Editing a minibinder against calmodulin

The target is calmodulin from Euglenozoa, a calcium-sensing protein with two lobes. The site spans both lobes, each offering a hydrophobic patch rich in methionine and phenylalanine and rimmed by glutamates.

Target sequence: MADQLSNEQISEFKEAFSLFDKDGDGTITTKELGTVMRSLGQNPTEAELQDMINEVDQDGSGTIDFPEFLTLMARKMQDSDSEEEIKEAFRVFDKDGNGFISAAELRHIMTNLGEKLTDEEVDEMIREADVDGDGQINYEEFVKMMMSK

Starting binder sequence: SKARKRWKRIVLLVLIKELIDKYAEYSDDEEDVEYWRRKLERAKEDEDVSIESLKVILIVLLMRLYMAILKRQ

Predicted structure:
Amino acid sequence: MADQLSNEQISEFKEAFSLFDKDGDGTITTKELGTVMRSLGQNPTEAELQDMINEVDQDGSGTIDFPEFLTLMARKMQDSDSEEEIKEAFRVFDKDGNGFISAAELRHIMTNLGEKLTDEEVDEMIREADVDGDGQINYEEFVKMMMSK
Amino acid sequence: SKARKRWKRIVLLVLIKELIDKYAEYSDDEEDVEYWRRKLERAKEDEDVSIESLKVILIVLLMRLYMAILKRQ
């Protein structure tokens, strides 16, 4: 679990928390939590935001301090990748926009990232996701592979 | 499977790079942009970096990018 965050990671979260703490009072409101969740690609209702606060608000203050914020972020990290993140990643891999990821596209991205996978390792990645065995990965195959445990 | 872990790592690295490039476009804090670029390079060099550590980078960058975009508006 992310409850074993390093001091560097805690500092990075603290700086992010400060971006949303407009008053600088060490807490964030329901409205500011809404902004946090929207930054992460979500659009919670007011009731959903109140539920999130209630889950961590041990003192009944109605606001979130930094330790409570970390608890919420740790829970967010336990979630599977969101569909929005998977969709964005697929767009990056599918450079031609043809709805498929090929081995050539994957190798191109690996080169740009400086990843040092062998051709066999790349082929293994393609085989893992390629249910049809056609040598390419469509969006449905990609989502299934990414959402699986 | 090892292939699935490689997929998850590569997806996170791709998304992190995309976020840093966008953050560089909107942020006026060049030192902070360079901090995140160096973190990505270290993560690429260290194959033992956990999926959880990459998720922290992604989450923090999402928050920083969103606020940088709002500041421009």

The binder has 73 residues in three helices. Helix 1 lies against the target's C-terminal lobe, helix 3 against its N-terminal lobe, and helix 2 mainly faces target E8 and E12. All structures and outcomes here are predictions, with no experimental affinity data behind them.

Each trial edits the best design so far, called the current lead, and is compared with it. Residues belong to the binder unless marked as the target's.

Trial 1. Given L to I at position 15, Y to F at 35 and I to A at 59, the binder is predicted to bind much worse. No reliable complex emerges, so only the old contacts offer clues. Phenylalanine lacks the hydroxyl with which Y35 hydrogen-bonds to target E8 and E12, and alanine is probably too short to replace I59 against target F13 and M77. The starting design remains the current lead.

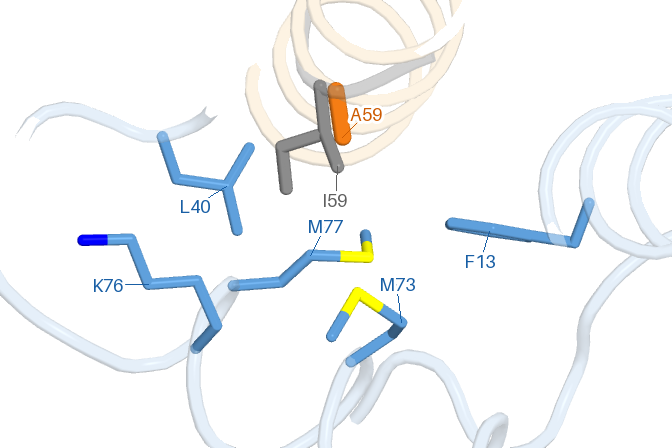
I to A at 59, overlaid on the earlier pose near target F13 and M77, with the old side chain gray, the new one orange and target residues blue. The close-ups each come from a single predicted structure, whose polar contacts are dashed; some don't hold up in repeat predictions, and the text doesn't count them.

Trial 2. For R to Q at position 4 and W to L at 7, the predicted consequence is a large loss in binding. The variant cannot be placed with confidence. W7 normally fills a pocket lined by target F93, L106, M125, I137, F142 and M145, and hydrogen-bonds to the target's M125 backbone. Leucine is smaller and has no side-chain donor, while glutamine cannot keep R4's salt bridge to target E128.

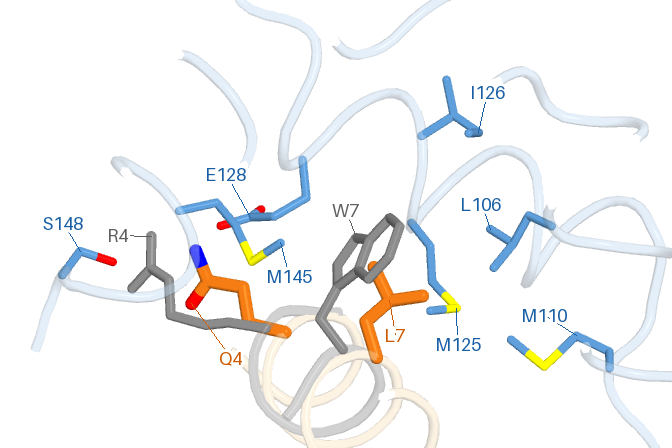
W to L at 7 and R to Q at 4, overlaid on the earlier pose near target L106, M125 and E128.

Trial 3. If K to A at position 39 and K to R at 55 are made, binding is expected to be much poorer. On helix 2, alanine gives up K39's salt bridges to target E8 and E12. R55 gains one to target E85, which apparently does not compensate.

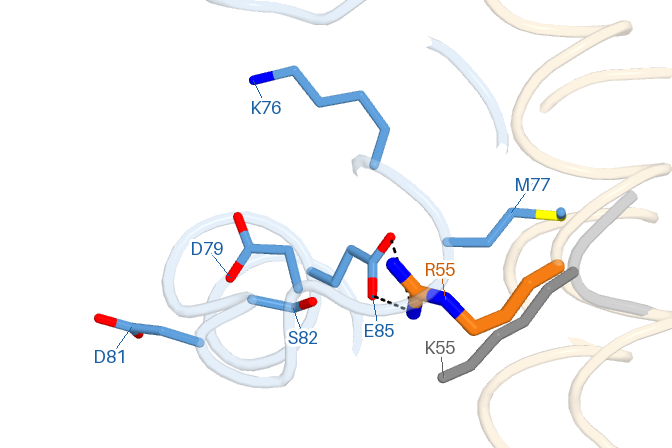
K to R at 55, with target D79, D81 and E85.

Trial 4. Modeling suggests that, upon L to N at position 58 and M to L at 67, the binder loses affinity. L58 only grazes target E85, and asparagine makes no lasting contact. L67 still meets target L19 and F20. These small local changes explain little, although Y35 also loses its hydrogen bond to target E8.

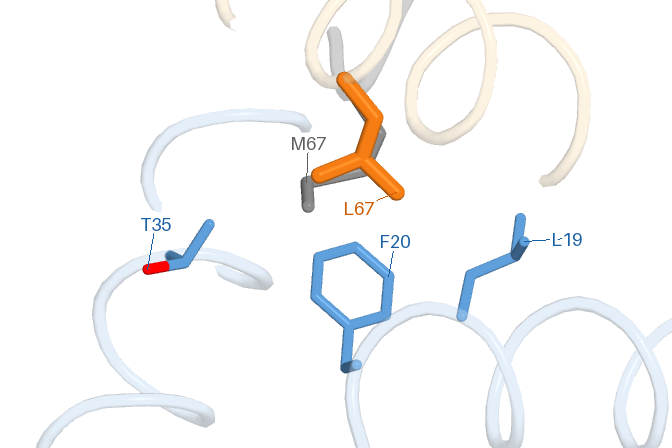
M to L at 67, with target L19 and F20.

Trial 5. R to Q at position 6, V to I at 56 and M to F at 67 make predicted binding weaker. Neutral Q6 forfeits salt bridges to target E121 and E124. F67 keeps target L19 but loses target F20, perhaps because a rigid ring fits less easily than methionine. I56 keeps valine's partners.

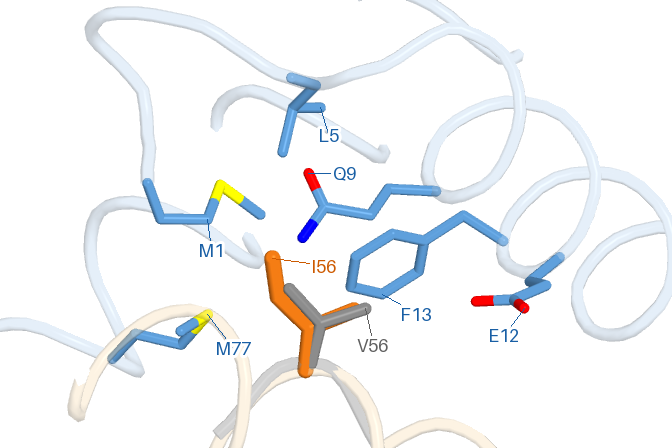
V to I at 56, with target Q9, F13 and M77.

Trial 6. With R to S at position 6 and M to K at 63, the binder is expected to bind far worse. The modeled complex is unreliable. M63 ordinarily sits among target F13, A16, F20, F69 and M73, where burying a lysine charge should be costly. Serine also removes R6's pairing with the acidic rim.

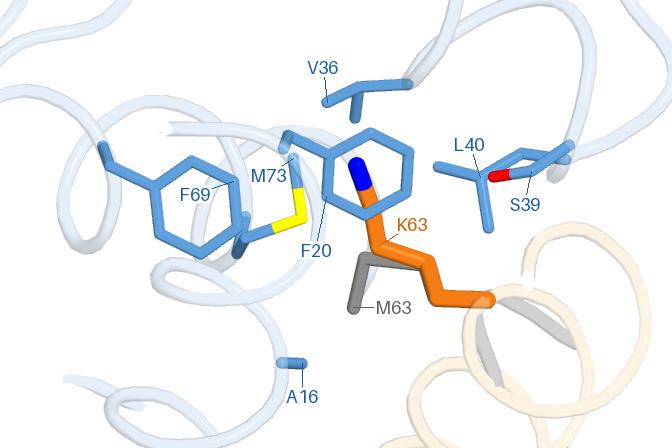
M to K at 63, overlaid on the earlier pose near target F20, F69 and M73.

Trial 7. The expected result of A to K at position 3, V to G at 14 and I to M at 59 is a large loss in binding. K3 gains a salt bridge to target E124 and M59 reaches target L40 and M73, but the binder shifts and W7 loses target F93. Glycine abandons V14's contact with target V92 and tends to destabilize helices, so it may contribute to the shift.

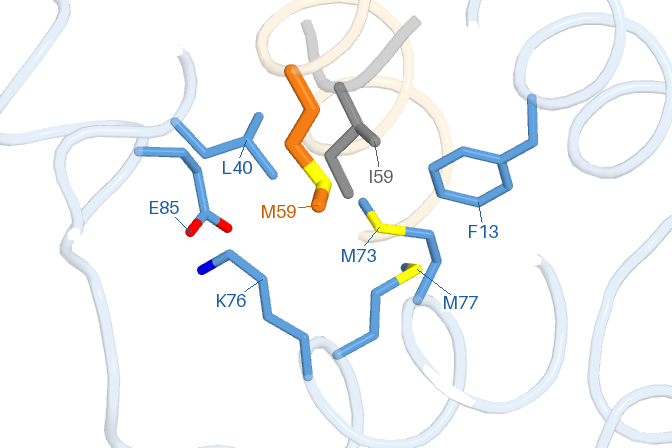
I to M at 59, with target F13, L40, M73 and M77.

Trial 8. After E to Q at position 18, K to L at 39 and L to Y at 70, binding is predicted to be much poorer. No dependable structure results. E18 lies against target V92, and L70 hardly reaches the target. The clearest chemical cost is at 39, where leucine, like alanine before it, cannot pair with target E8 and E12.

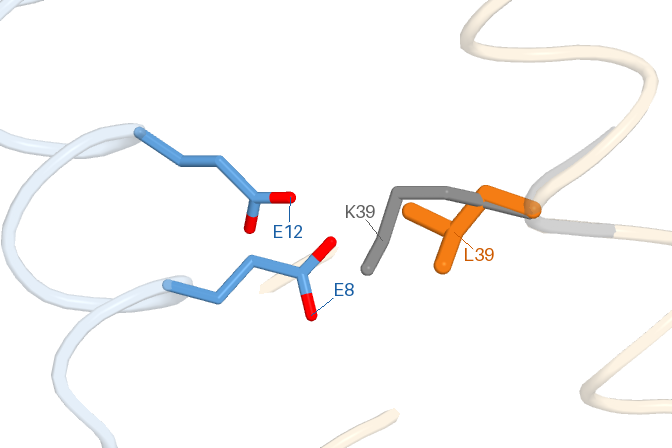
K to L at 39, overlaid on the earlier pose near target E8 and E12.

Trial 9. Modeling suggests that, upon R to K at position 6 and M to L at 67, the binder loses much of its affinity. K6 keeps the salt bridge to target E121 but not to target E124; arginine's broader charged group may be better at spanning both. L67 retains its partners. The contacts do not account for so large a drop.

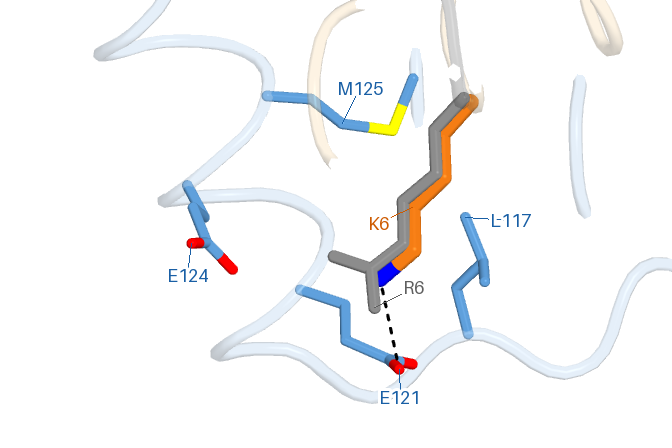
R to K at 6, with target E121, E124 and M125.

Trial 10. M to Y at position 63, R to K at 64 and M to Y at 67 make predicted binding much weaker. The binder's placement is uncertain. Two bulky rings with polar hydroxyls replace flexible methionines around target F20 and may crowd that hydrophobic patch. Whether K64 keeps R64's salt bridge to target E15 is unknown.

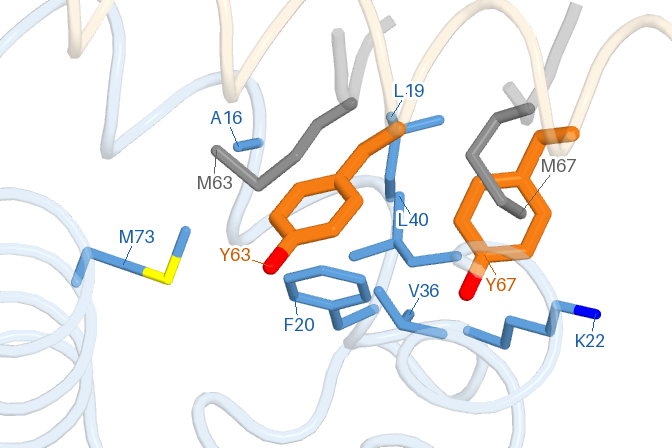
M to Y at 63 and 67, with target L19, F20 and M73.

Trial 11. If the binder is given R to K at position 42 and R to V at 64, it is predicted to bind worse. K42 does not hold arginine's salt bridge to target E8, and V64 trades the one to target E15 for a glancing contact with target L19. Y35 also loses its bond to target E8, suggesting a looser hold on this acidic helix.

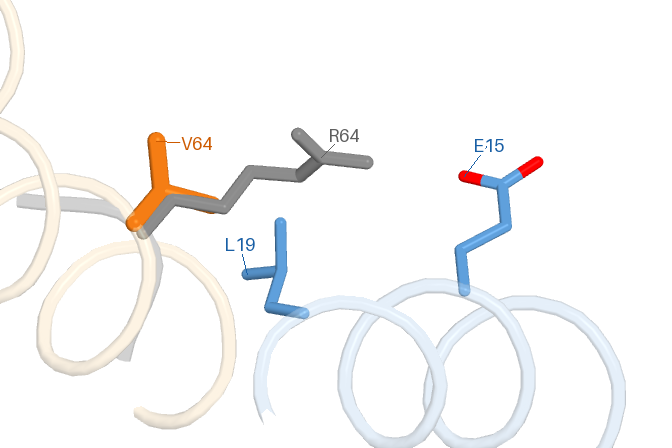
R to V at 64, with target E15 and L19.

Trial 12. For W to I at position 7, E to T at 18 and I to N at 59, the computed consequence is a large loss in binding. There is no trustworthy complex to inspect. Isoleucine probably underfills the W7 pocket, while asparagine brings a polar amide to the hydrophobic surface of target F13 and M77.

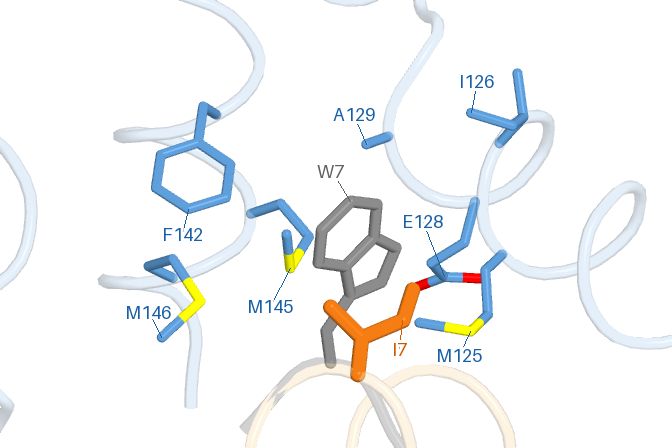
W to I at 7, overlaid on the earlier pose near target M125, F142 and M145.

Trial 13. If K to T at position 44 and I to M at 59 are made, binding is expected to be better. T44 moves from target L113 to target G114 and E115. M59 leaves target F13 but keeps target M77 and adds target L40, M73 and K76, plausibly because its long, flexible chain reaches further. V14 gains target F93. M59 also appears in trial 7, so the accompanying edits evidently matter. This variant becomes the current lead.

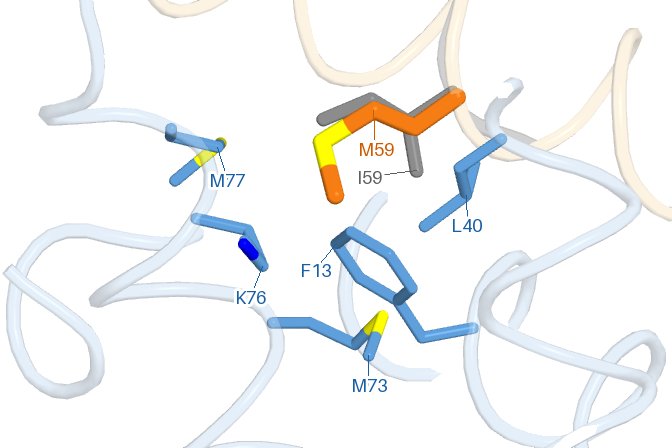
I to M at 59, with target L40, M73, K76 and M77.

Trial 14. Modeling suggests that, upon R to K at position 37, E to P at 52 and L to K at 62, the binder gains affinity. K62 keeps leucine's contact with target L40 and adds a salt bridge to target E85, as suits a hydrocarbon stem with a charged tip. Positions 37 and 52 have little or no target contact, but their effects cannot be separated. All three edits join the current lead.

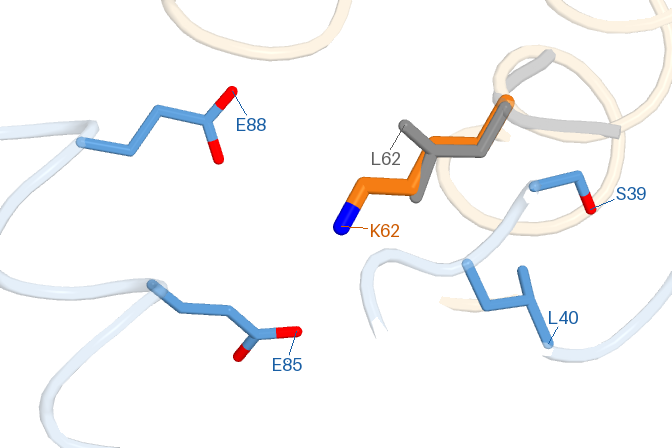
L to K at 62, with target L40 and E85.

Trial 15. I to A at position 10 and R to H at 64 make predicted binding stronger. A10 keeps target M110 but loses target F93 and E115. R64 by now rests on target L19 without its salt bridge, and histidine touches both target E15 and L19. Alanine's preference for helices may help, but the contacts do not clearly explain the gain. Both edits are carried into the current lead.

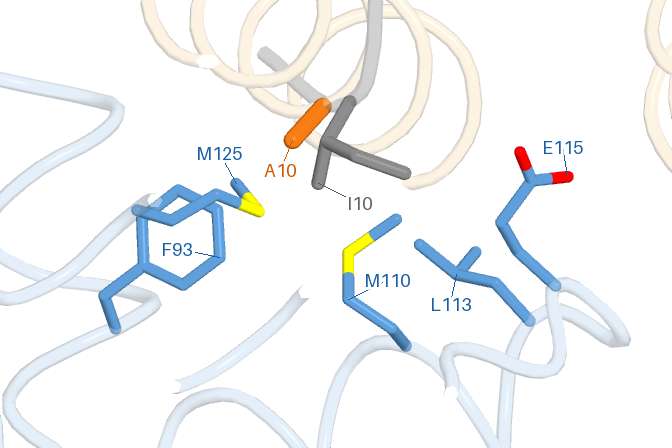
I to A at 10, with target F93, M110 and E115.

Trial 16. Given W to F at position 7, Y to K at 35 and T to S at 44, the binder is expected to bind much worse. F7 stays in the pocket but loses target F93, I101 and I137, along with the backbone hydrogen bond. K35, despite its positive charge, does not replace tyrosine's bonds to target E8 and E12. Position 44 stays peripheral.

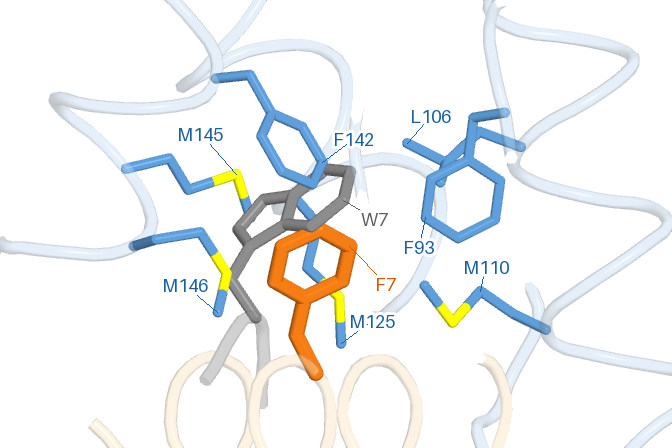
W to F at 7, with target F93, L106, M125 and F142.

Trial 17. The predicted effect of R to K at position 4 and K to L at 8 is a loss in binding. In the current lead, R4 hydrogen-bonds to target S148 and K149. K4 bonds to the backbone of target M145 and S148 instead, and L8 settles against target M146. The new contacts seem not to make up for arginine's hold on the target's tail.

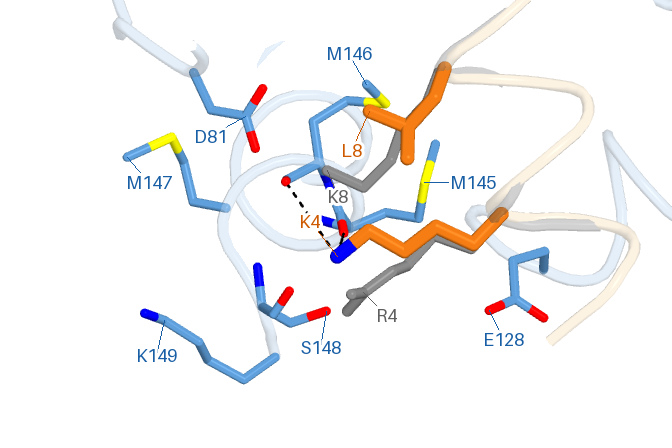
R to K at 4 and K to L at 8, with target M146, S148 and K149.

Trial 18. With V to I at position 11, Y to S at 35 and K to E at 62, binding is predicted to be much poorer. I11 adds target F142, but the short S35 loses target E8 and E12. E62 still touches target L40, yet puts a negative charge beside target E85, presumably turning attraction into repulsion.

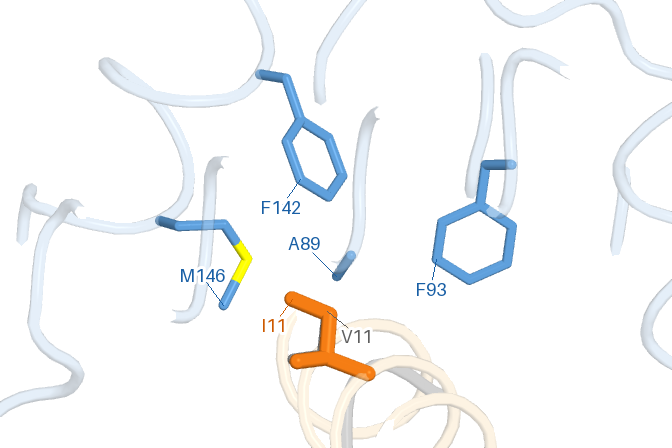
V to I at 11, with target A89, F142 and M146.

Trial 19. Modeling suggests that, upon W to M at position 7 and D to A at 32, the binder loses affinity. A32 removes a like-charge approach to target E15, which ought to help. However, M7 misses target F93, I101 and I137 and the backbone hydrogen bond, and R6 loses target E124. The less complete filling of the pocket probably dominates.

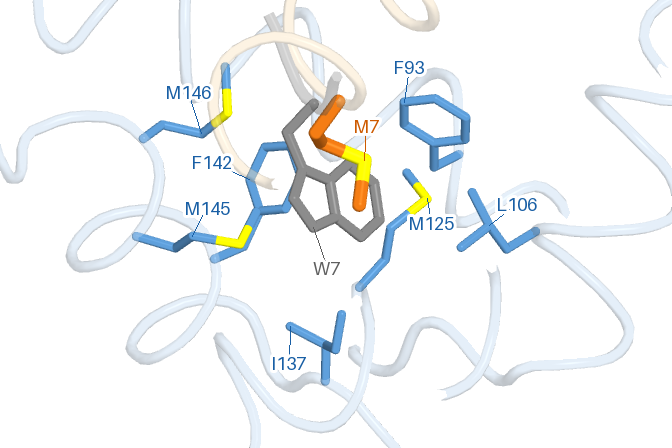
W to M at 7, with target F93, M125, I137 and F142.

The best design overall comes from trial 15. It carries A10, K37, T44, P52, M59, K62 and H64, and is predicted to bind far better than the start, with a confidently modeled interface.

Final binder sequence: SKARKRWKRAVLLVLIKELIDKYAEYSDDEEDVEYWKRKLERATEDEDVSIPSLKVILMVLKMHLYMAILKRQ

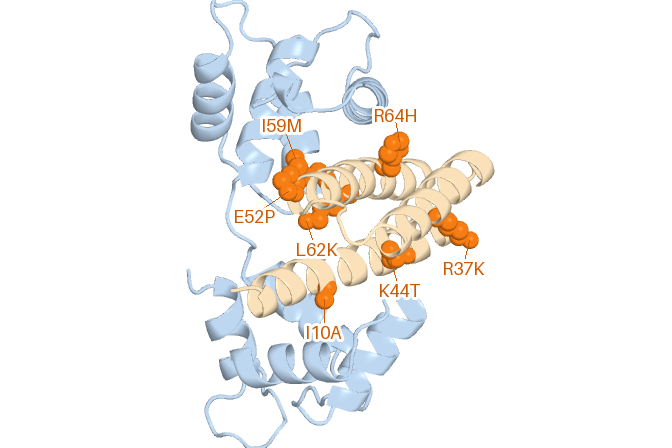
The whole final complex, with the target pale blue, the binder pale orange and side chains that differ from the start as orange spheres.

The predictions favor a hydrophobic anchor in each lobe, though every trial combines edits and single positions are judged by inference. In the target's C-terminal pocket they favor tryptophan at 7, which supplies both bulk and a hydrogen bond, supported by V11, V14 and L15, with alanine sufficient at 10. In the N-terminal lobe they favor flexible methionines at 59, 63 and 67.

Around the rims, the predictions favor arginine at 4 for the target's tail and at 6 for target E121 and E124. They also favor Y35 and K39 for target E8 and E12, and lysine at 62 between target L40 and E85. The modeled losses argue against smaller residues at 7, charged or bulky polar residues at 63, an acid at 62, and giving up the polar contacts at 6, 35 and 39.